Interviewer: We have a nanobody and its target, a glutaredoxin from Actinomycetes.

The target sequence is MNGDDHPHHRAAEPQLVVYGTGWCPDVRRSRALLDEAGIAYTYVDLDADETATELVRQLQRGQRRVPTLLWPDGSFLVEPTDDQLRAHLDPRGRKPADLAG

The starting nanobody is AVQLQASGGGFVQPGGSLRLSCAASGFSSALLYEGWFRQAPGKEREFVSYISLSGGSTYYADSVKGRFTISRDNSKNTVYLQMNSLRAEDTATYYCAKSPVLLRYADSELLLYWGQGTQVTVSS

Predicted structure:
């Protein structure tokens, strides 16, 4: 059915969601970093999804800044630098931002 | 906007079964998880079950494992909760919800989309 030897592991559903627009350089940069790190994520284009836009505004007190990255545990980053994003991907570096989150 | 409607509640004797339905209108690719919470009188809201939008994963609270089954009909954009071997402690208002995050971590004010609940009463 799938070409993978471990479809159940790959089908595990907890997934990072990346909110963005296709024309934003910061979104492209964060996605490239995730791709290079092998991190699976769902990409949501805010220009095509009004419900997602409203969700992002609720996270940001009315703003819709992108990229916004939302992890399955509810922690999120808004317009992170590459260093901030790398730190959040490293399990050892996830303590205060995840919990404040 | 996504709107949710739970239905299928009712009165049932202990050991009986009910099937709850959650019909959704609207669509968002960001709402990856769908599922059920319940709240009994005088108690905090309790997570019951979720299913991923992709259909690959289900998860159940320990209190309902083996008795409840969540499923999804993608053609109708509808999620079901089959409740078997019902007990008095299952009496509650059941709410369906959607979220971009795992429902057991979702903040009800910030990350949950839900609607009116449906009453389930299990009594002799």

How does it sit on the target?

Designer: Numbering sequentially along each chain, CDR1 residues Ser28 and Ser29 hydrogen-bond to target Asp49, while binder Ala30 and Leu32 rest on the target's strands. Binder Tyr33 bonds to the backbone of target Gln15, and CDR2 meets target Glu13. CDR3 covers a largely hydrophobic surface that includes target Leu55, Leu59, Leu70 and Pro72. All structures and binding effects here are computed, not measured.

Interviewer: Could Y33D+L110K weaken the interaction?

Designer: Yes, it is predicted to. Binder Tyr33 had its bond to the target's Gln15 backbone, whereas Leu110 in CDR3 only grazed target Gln58. The variant cannot be placed reliably. Losing the tyrosine is a plausible cause, but this pair does not separate the changes.

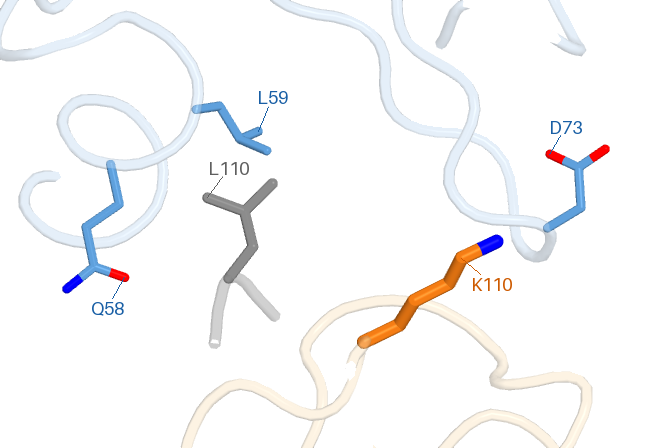
L110K, overlaid on the earlier pose near target Gln58, Leu59 and Asp73, with the old side chain gray, the new one orange and target residues blue. Each close-up shows one of several predicted models, with close polar atoms joined by dashes; only those that persist from model to model count as bonds in the text.

Interviewer: Does S57T gain or lose affinity?

Designer: Neither; predicted affinity is about the same. Threonine adds a methyl group in CDR2, but like serine it only skims target Ala11, Ala12 and Glu13.

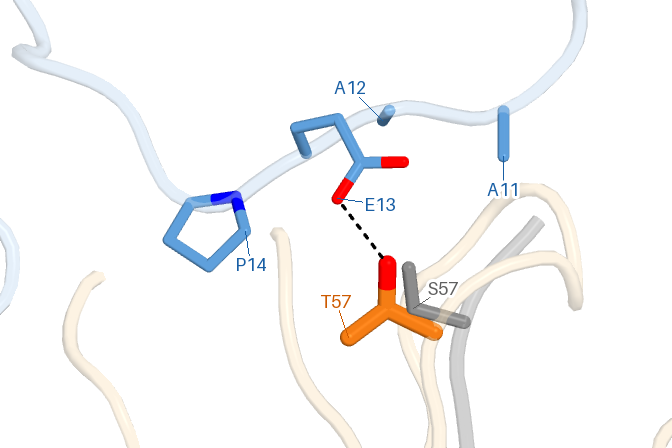
S57T beside target Ala11, Ala12, Glu13 and Pro14.

Interviewer: Is S52K likely to make the binder stickier?

Designer: No, binding is expected to stay similar. Ser52 in CDR2 hydrogen-bonds to target Glu13 and lies against it. Lysine offers a complementary charge, but the pose shifts and it merely brushes target Glu13 and Gln15, forming no salt bridge.

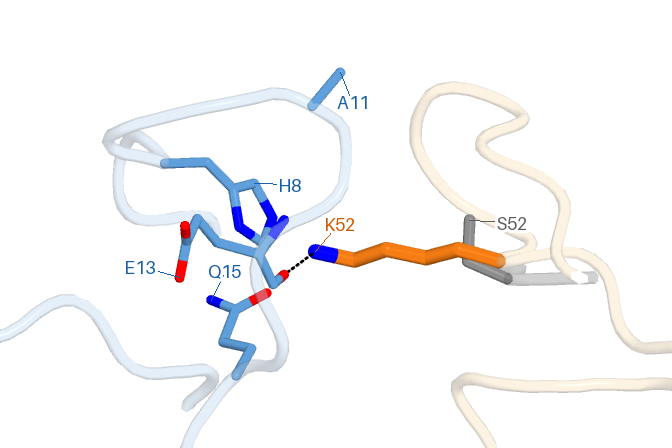
S52K with target His8, Ala11, Glu13 and Gln15.

Interviewer: Is L110E deleterious to binding?

Designer: No, it is predicted to be neutral. Binder Leu110 has little contact with target Gln58, so there may be little to lose. The variant's pose is uncertain, however, so I cannot say what the glutamate does.

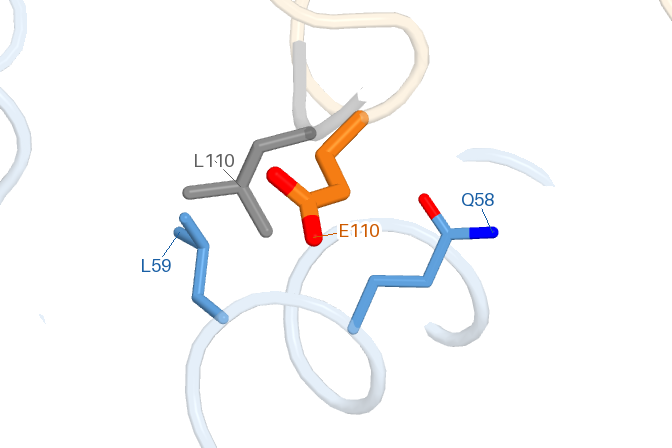
L110E near target Gln58 and Leu59.

Interviewer: Could L32K weaken the interaction?

Designer: Unlikely; modelled binding stays similar. This CDR1 lysine keeps leucine's contact with target Val17 and adds a salt bridge to Glu13, plus hydrogen bonds to Thr42 and the Pro14 backbone. But the pose shifts, binder Ser29 loses its bond to target Asp49, and binder Leu102 leaves target Pro14. The gains and losses may cancel.

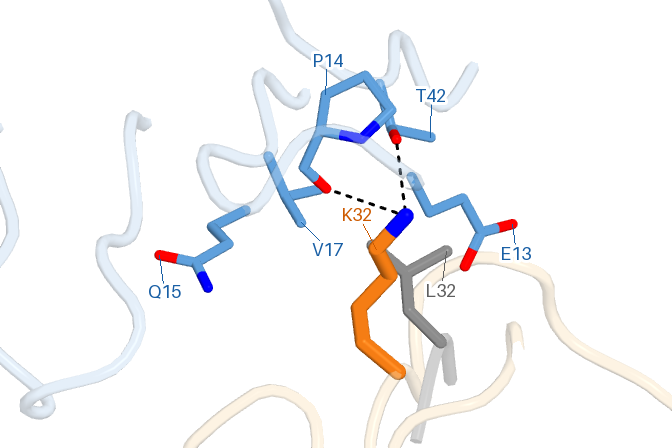
L32K among target Glu13, Pro14, Gln15, Val17 and Thr42.

Interviewer: Tell me whether S29Y+A30S gains or loses affinity.

Designer: It loses predicted affinity. In CDR1, Ser29 had a backbone hydrogen bond to target Asp49, and Ala30 nestled against target Tyr19, Val44 and Ala52. No dependable pose emerges. Either tyrosine's bulk or serine's hydroxyl in a mostly nonpolar spot could be responsible.

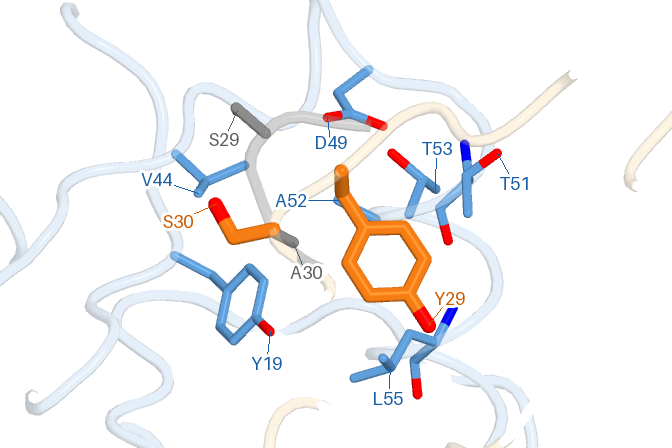
S29Y+A30S, overlaid on the earlier pose near target Tyr19, Val44, Asp49 and Ala52.

Interviewer: Is S28R+Y33R likely to make the binder stickier?

Designer: No, it is predicted to be less sticky. Binder Ser28 bonded to target Asp49 and touched Thr51, while binder Tyr33 bonded to the target's Gln15 backbone. Long, charged arginines may not reproduce those CDR1 contacts, but the pose is unresolved and neither change can be singled out. The starting design remains the best design so far.

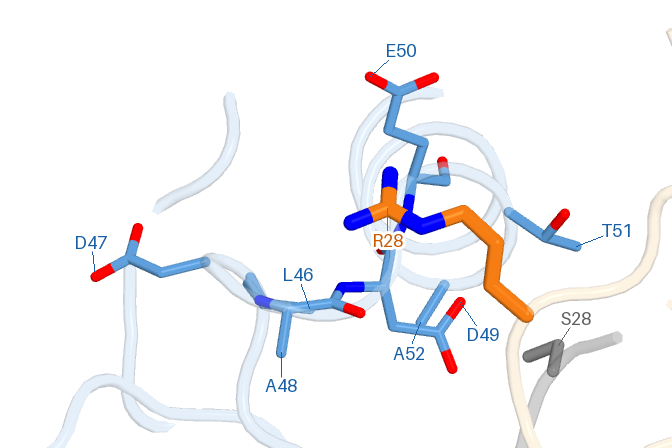
S28R, overlaid on the earlier pose near target Asp47, Asp49, Glu50 and Thr51.

Interviewer: Is Y113L deleterious to binding?

Designer: No, it is computed to be advantageous, and it is carried forward. Tyr113 in CDR3 lay against the target's helical Thr51 and Leu55, whereas leucine makes no lasting contact. Elsewhere, binder Val2 gains a backbone hydrogen bond to target Thr51, and binder Leu111 gains one to target Gln58 along with packing against Leu70. Removing the ring may let its neighbours settle closer.

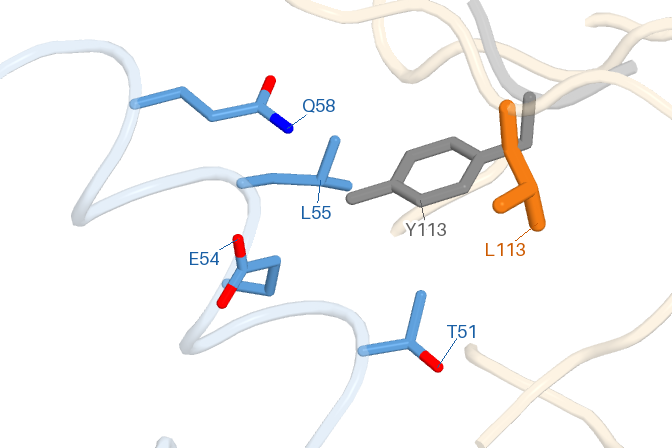
Y113L beside target Thr51, Glu54, Leu55 and Gln58.

Interviewer: On that new background, could S54R+Y105F weaken the interaction?

Designer: Unlikely; the prediction stays similar, and neither change is kept. Ser54 in CDR2 hydrogen-bonded to target Glu13, while arginine finds no stable partner. In CDR3, phenylalanine rests against target Asp73 as tyrosine did, which suggests the hydroxyl is dispensable.

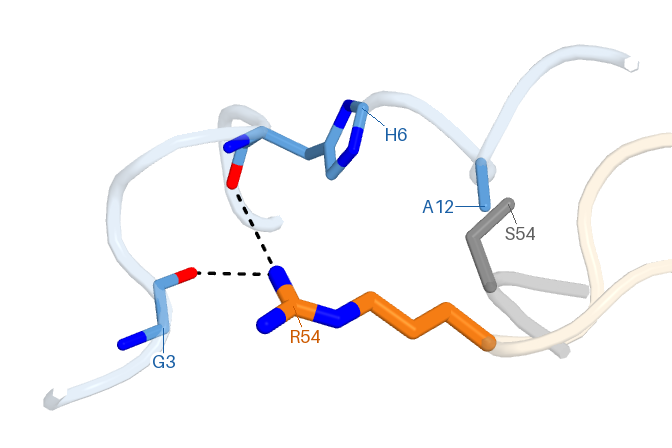
S54R near target Gly3, His6 and Ala12, with the old binder overlaid on the new pose.

Interviewer: Does V101I gain or lose affinity?

Designer: It gains predicted affinity and joins Y113L in the best design so far. This CDR3 isoleucine meets target Leu70, Pro72 and Gly74, as valine did, and binder Leu111 now also reaches target Leu55. The extra carbon probably fills this nonpolar surface better.

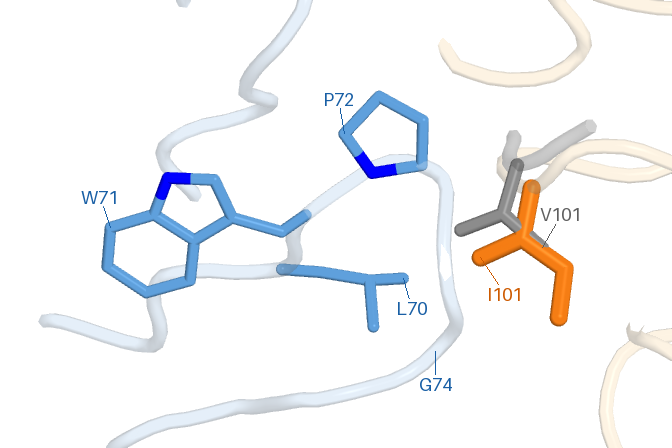
V101I against target Leu70, Trp71, Pro72 and Gly74, with the old binder overlaid on the new pose.

Interviewer: Is A30G+Y105F likely to make the binder stickier?

Designer: Yes, it is predicted to be stickier, and both changes are kept. Binder Gly30 gives up alanine's packing against target Tyr19, Val44 and Ala52, and only grazes Val17 and Val44. Binder Phe105 stays on target Asp73, while binder Leu111 loses target Leu55. These contacts do not explain the gain, though glycine's flexibility might ease the fit of CDR1.

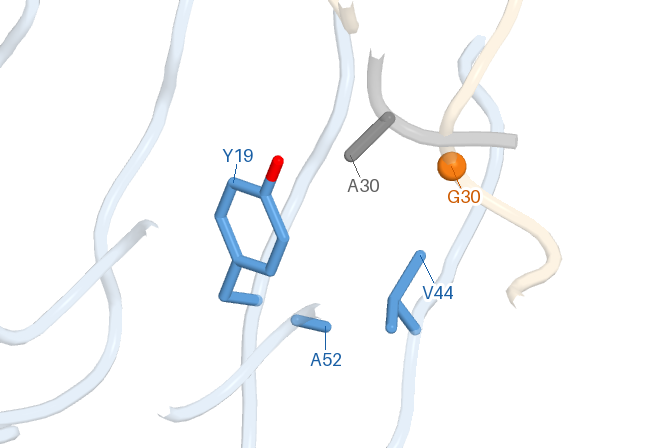
A30G facing target Tyr19, Val44 and Ala52.

Interviewer: Is L102I deleterious to binding?

Designer: No, it is modelled as neutral. Either CDR3 residue lies against target Pro72 and makes a backbone-to-backbone hydrogen bond with it. Such a bond need not depend on where the side chain branches.

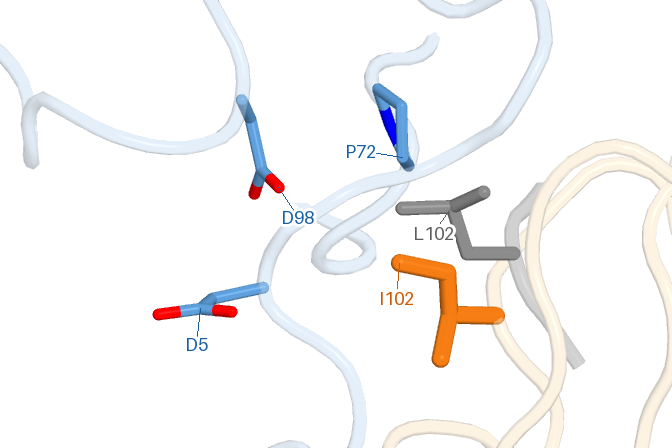
L102I with target Asp5, Pro72 and Asp98.

Interviewer: Could S29N weaken the interaction?

Designer: Unlikely; it is expected to stay similar. The binder's asparagine retains the backbone hydrogen bond to target Asp49 and adds a bond to the Tyr43 backbone, while binder Leu102 picks up target Pro14. The added contacts bring no evident benefit, so serine stays.

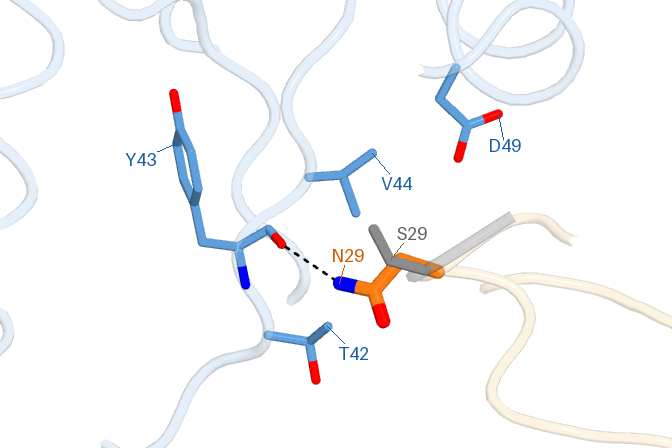
S29N near target Thr42, Tyr43, Val44 and Asp49.

Interviewer: Tell me whether the reversal F105Y gains or loses affinity.

Designer: Neither; computed affinity is essentially unchanged, and phenylalanine stays. Both rings lean on target Asp73. Because this variant keeps binder Gly30 while restoring the tyrosine, it points to A30G as the source of the earlier pair's gain.

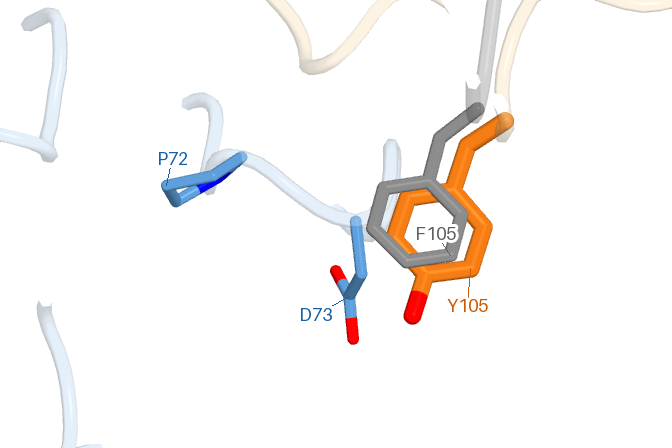
F105Y beside target Pro72 and Asp73.

Interviewer: Is S54R+L102V likely to make the binder stickier?

Designer: No, predicted binding hardly moves. Binder Ser54 sits against target Glu13 in the best design so far, and arginine only brushes it. The smaller binder Val102 preserves both the packing and the backbone bond with target Pro72, which binder Tyr33 now also touches.

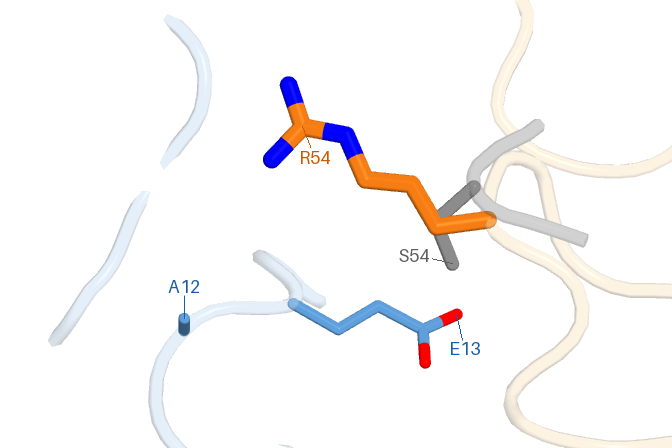
S54R near target Ala12 and Glu13.

Interviewer: Is T58S deleterious to binding?

Designer: No, the prediction is neutral. Neither threonine nor serine at this CDR2 position consistently meets the target, so the missing methyl group probably has no role at the interface.

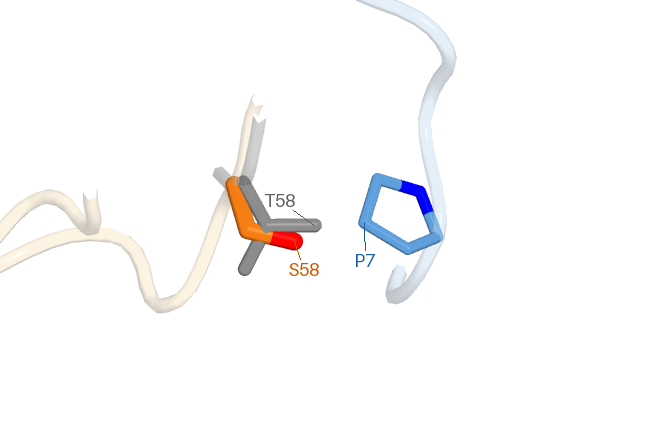
T58S and target Pro7, with the old binder overlaid on the new pose.

Interviewer: Could Y33D alone weaken the interaction?

Designer: Yes, and the predicted loss is large. Binder Tyr33 rests on target Pro14 and hydrogen-bonds to the Gln15 backbone, while the aspartate variant has no trustworthy pose. Aspartate lacks the ring and the reach, and its charge may be unwelcome near target Glu13. This suggests Y33D could also account for the loss with Y33D+L110K.

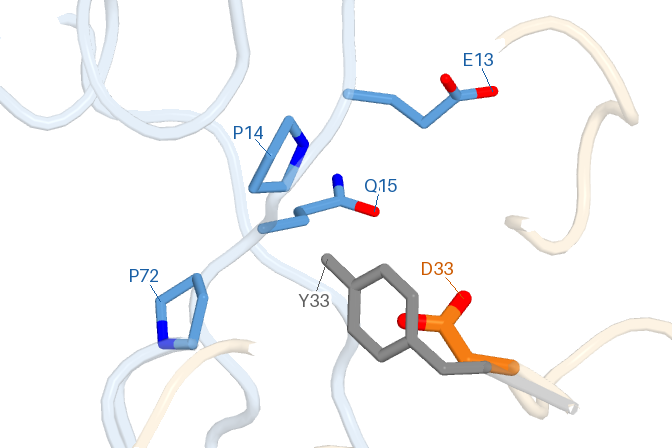
Y33D, overlaid on the earlier pose near target Glu13, Pro14, Gln15 and Pro72.

Interviewer: Does S54R by itself gain or lose affinity?

Designer: Neither, according to the prediction. Arginine trades serine's contact with target Glu13 for packing against Asp4, and binder Leu32 loses contact with target Gln15. Across the variants containing it, this arginine has no consistent partner, which may be why it adds nothing.

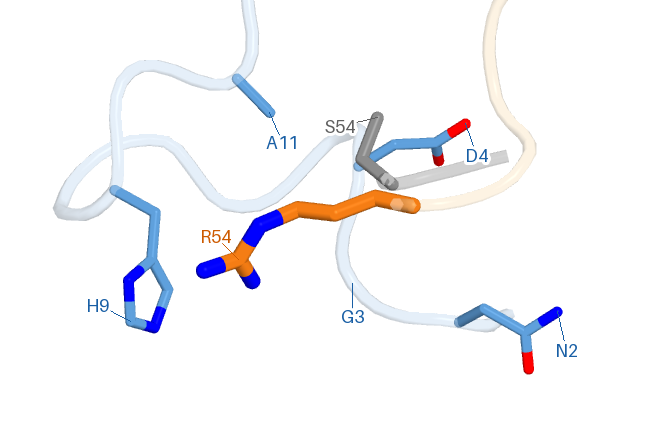
S54R near target Asn2, Gly3, Asp4 and His9, with the old binder overlaid on the new pose.

Interviewer: Is G55L+S57T likely to make the binder stickier?

Designer: No, modelled binding is about the same. In CDR2, Gly55 only skimmed target Glu13, whereas leucine lies against Ala12 and Glu13 and forms a backbone hydrogen bond to the latter. Binder Thr57 keeps serine's faint contact with target Glu13 but not Ala11. This target loop may be too mobile to reward extra packing.

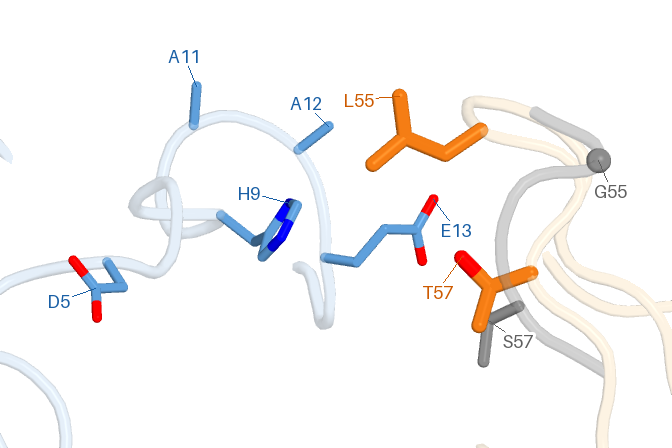
G55L+S57T beside target His9, Ala11, Ala12 and Glu13.

Interviewer: Which design comes out best overall?

Designer: The one carrying A30G+V101I+Y105F+Y113L. It is predicted to bind far better than the start, and its interface is modelled with confidence.

Its sequence is AVQLQASGGGFVQPGGSLRLSCAASGFSSGLLYEGWFRQAPGKEREFVSYISLSGGSTYYADSVKGRFTISRDNSKNTVYLQMNSLRAEDTATYYCAKSPILLRFADSELLLLWGQGTQVTVSS

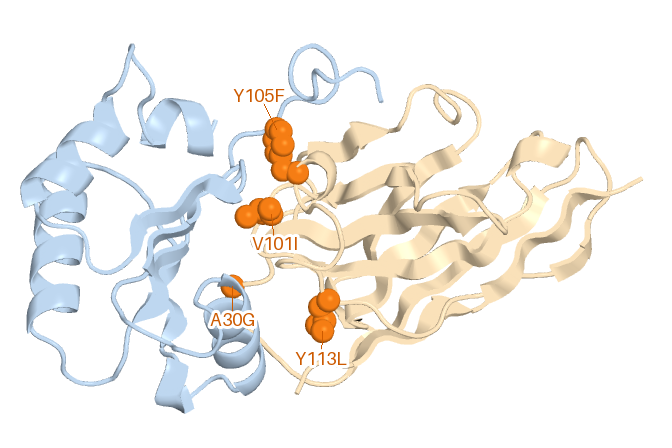
The final complex, with the target pale blue, the binder pale orange and the side chains that differ from the start as orange spheres.

Interviewer: So what does this target want from a binder?

Designer: The predictions favor a hydrophobic CDR3 held by backbone hydrogen bonds. Binder Pro100, Ile101 and Leu111 together cover target Leu55, Leu59, Leu70 and Pro72, with isoleucine preferred over valine at 101. Binder Leu111 also bonds to target Gln58. Binder position 102 bonds to target Pro72 whether it is leucine, isoleucine or valine, and 105 accepts phenylalanine or tyrosine against target Asp73. At binder 113, leucine is favored over the bulkier tyrosine, even though it touches less.

In CDR1, they favor Tyr33 against target Pro14 and Gln15, small polar residues at binder 28 and 29 beside target Asp49, and glycine at binder 30. The clearest thing to avoid is aspartate at binder 33, and S28R+Y33R and S29Y+A30S are disfavored as pairs. CDR2 tolerates the changes tried, but neither positive charge nor extra packing near target Glu13 improves predicted binding.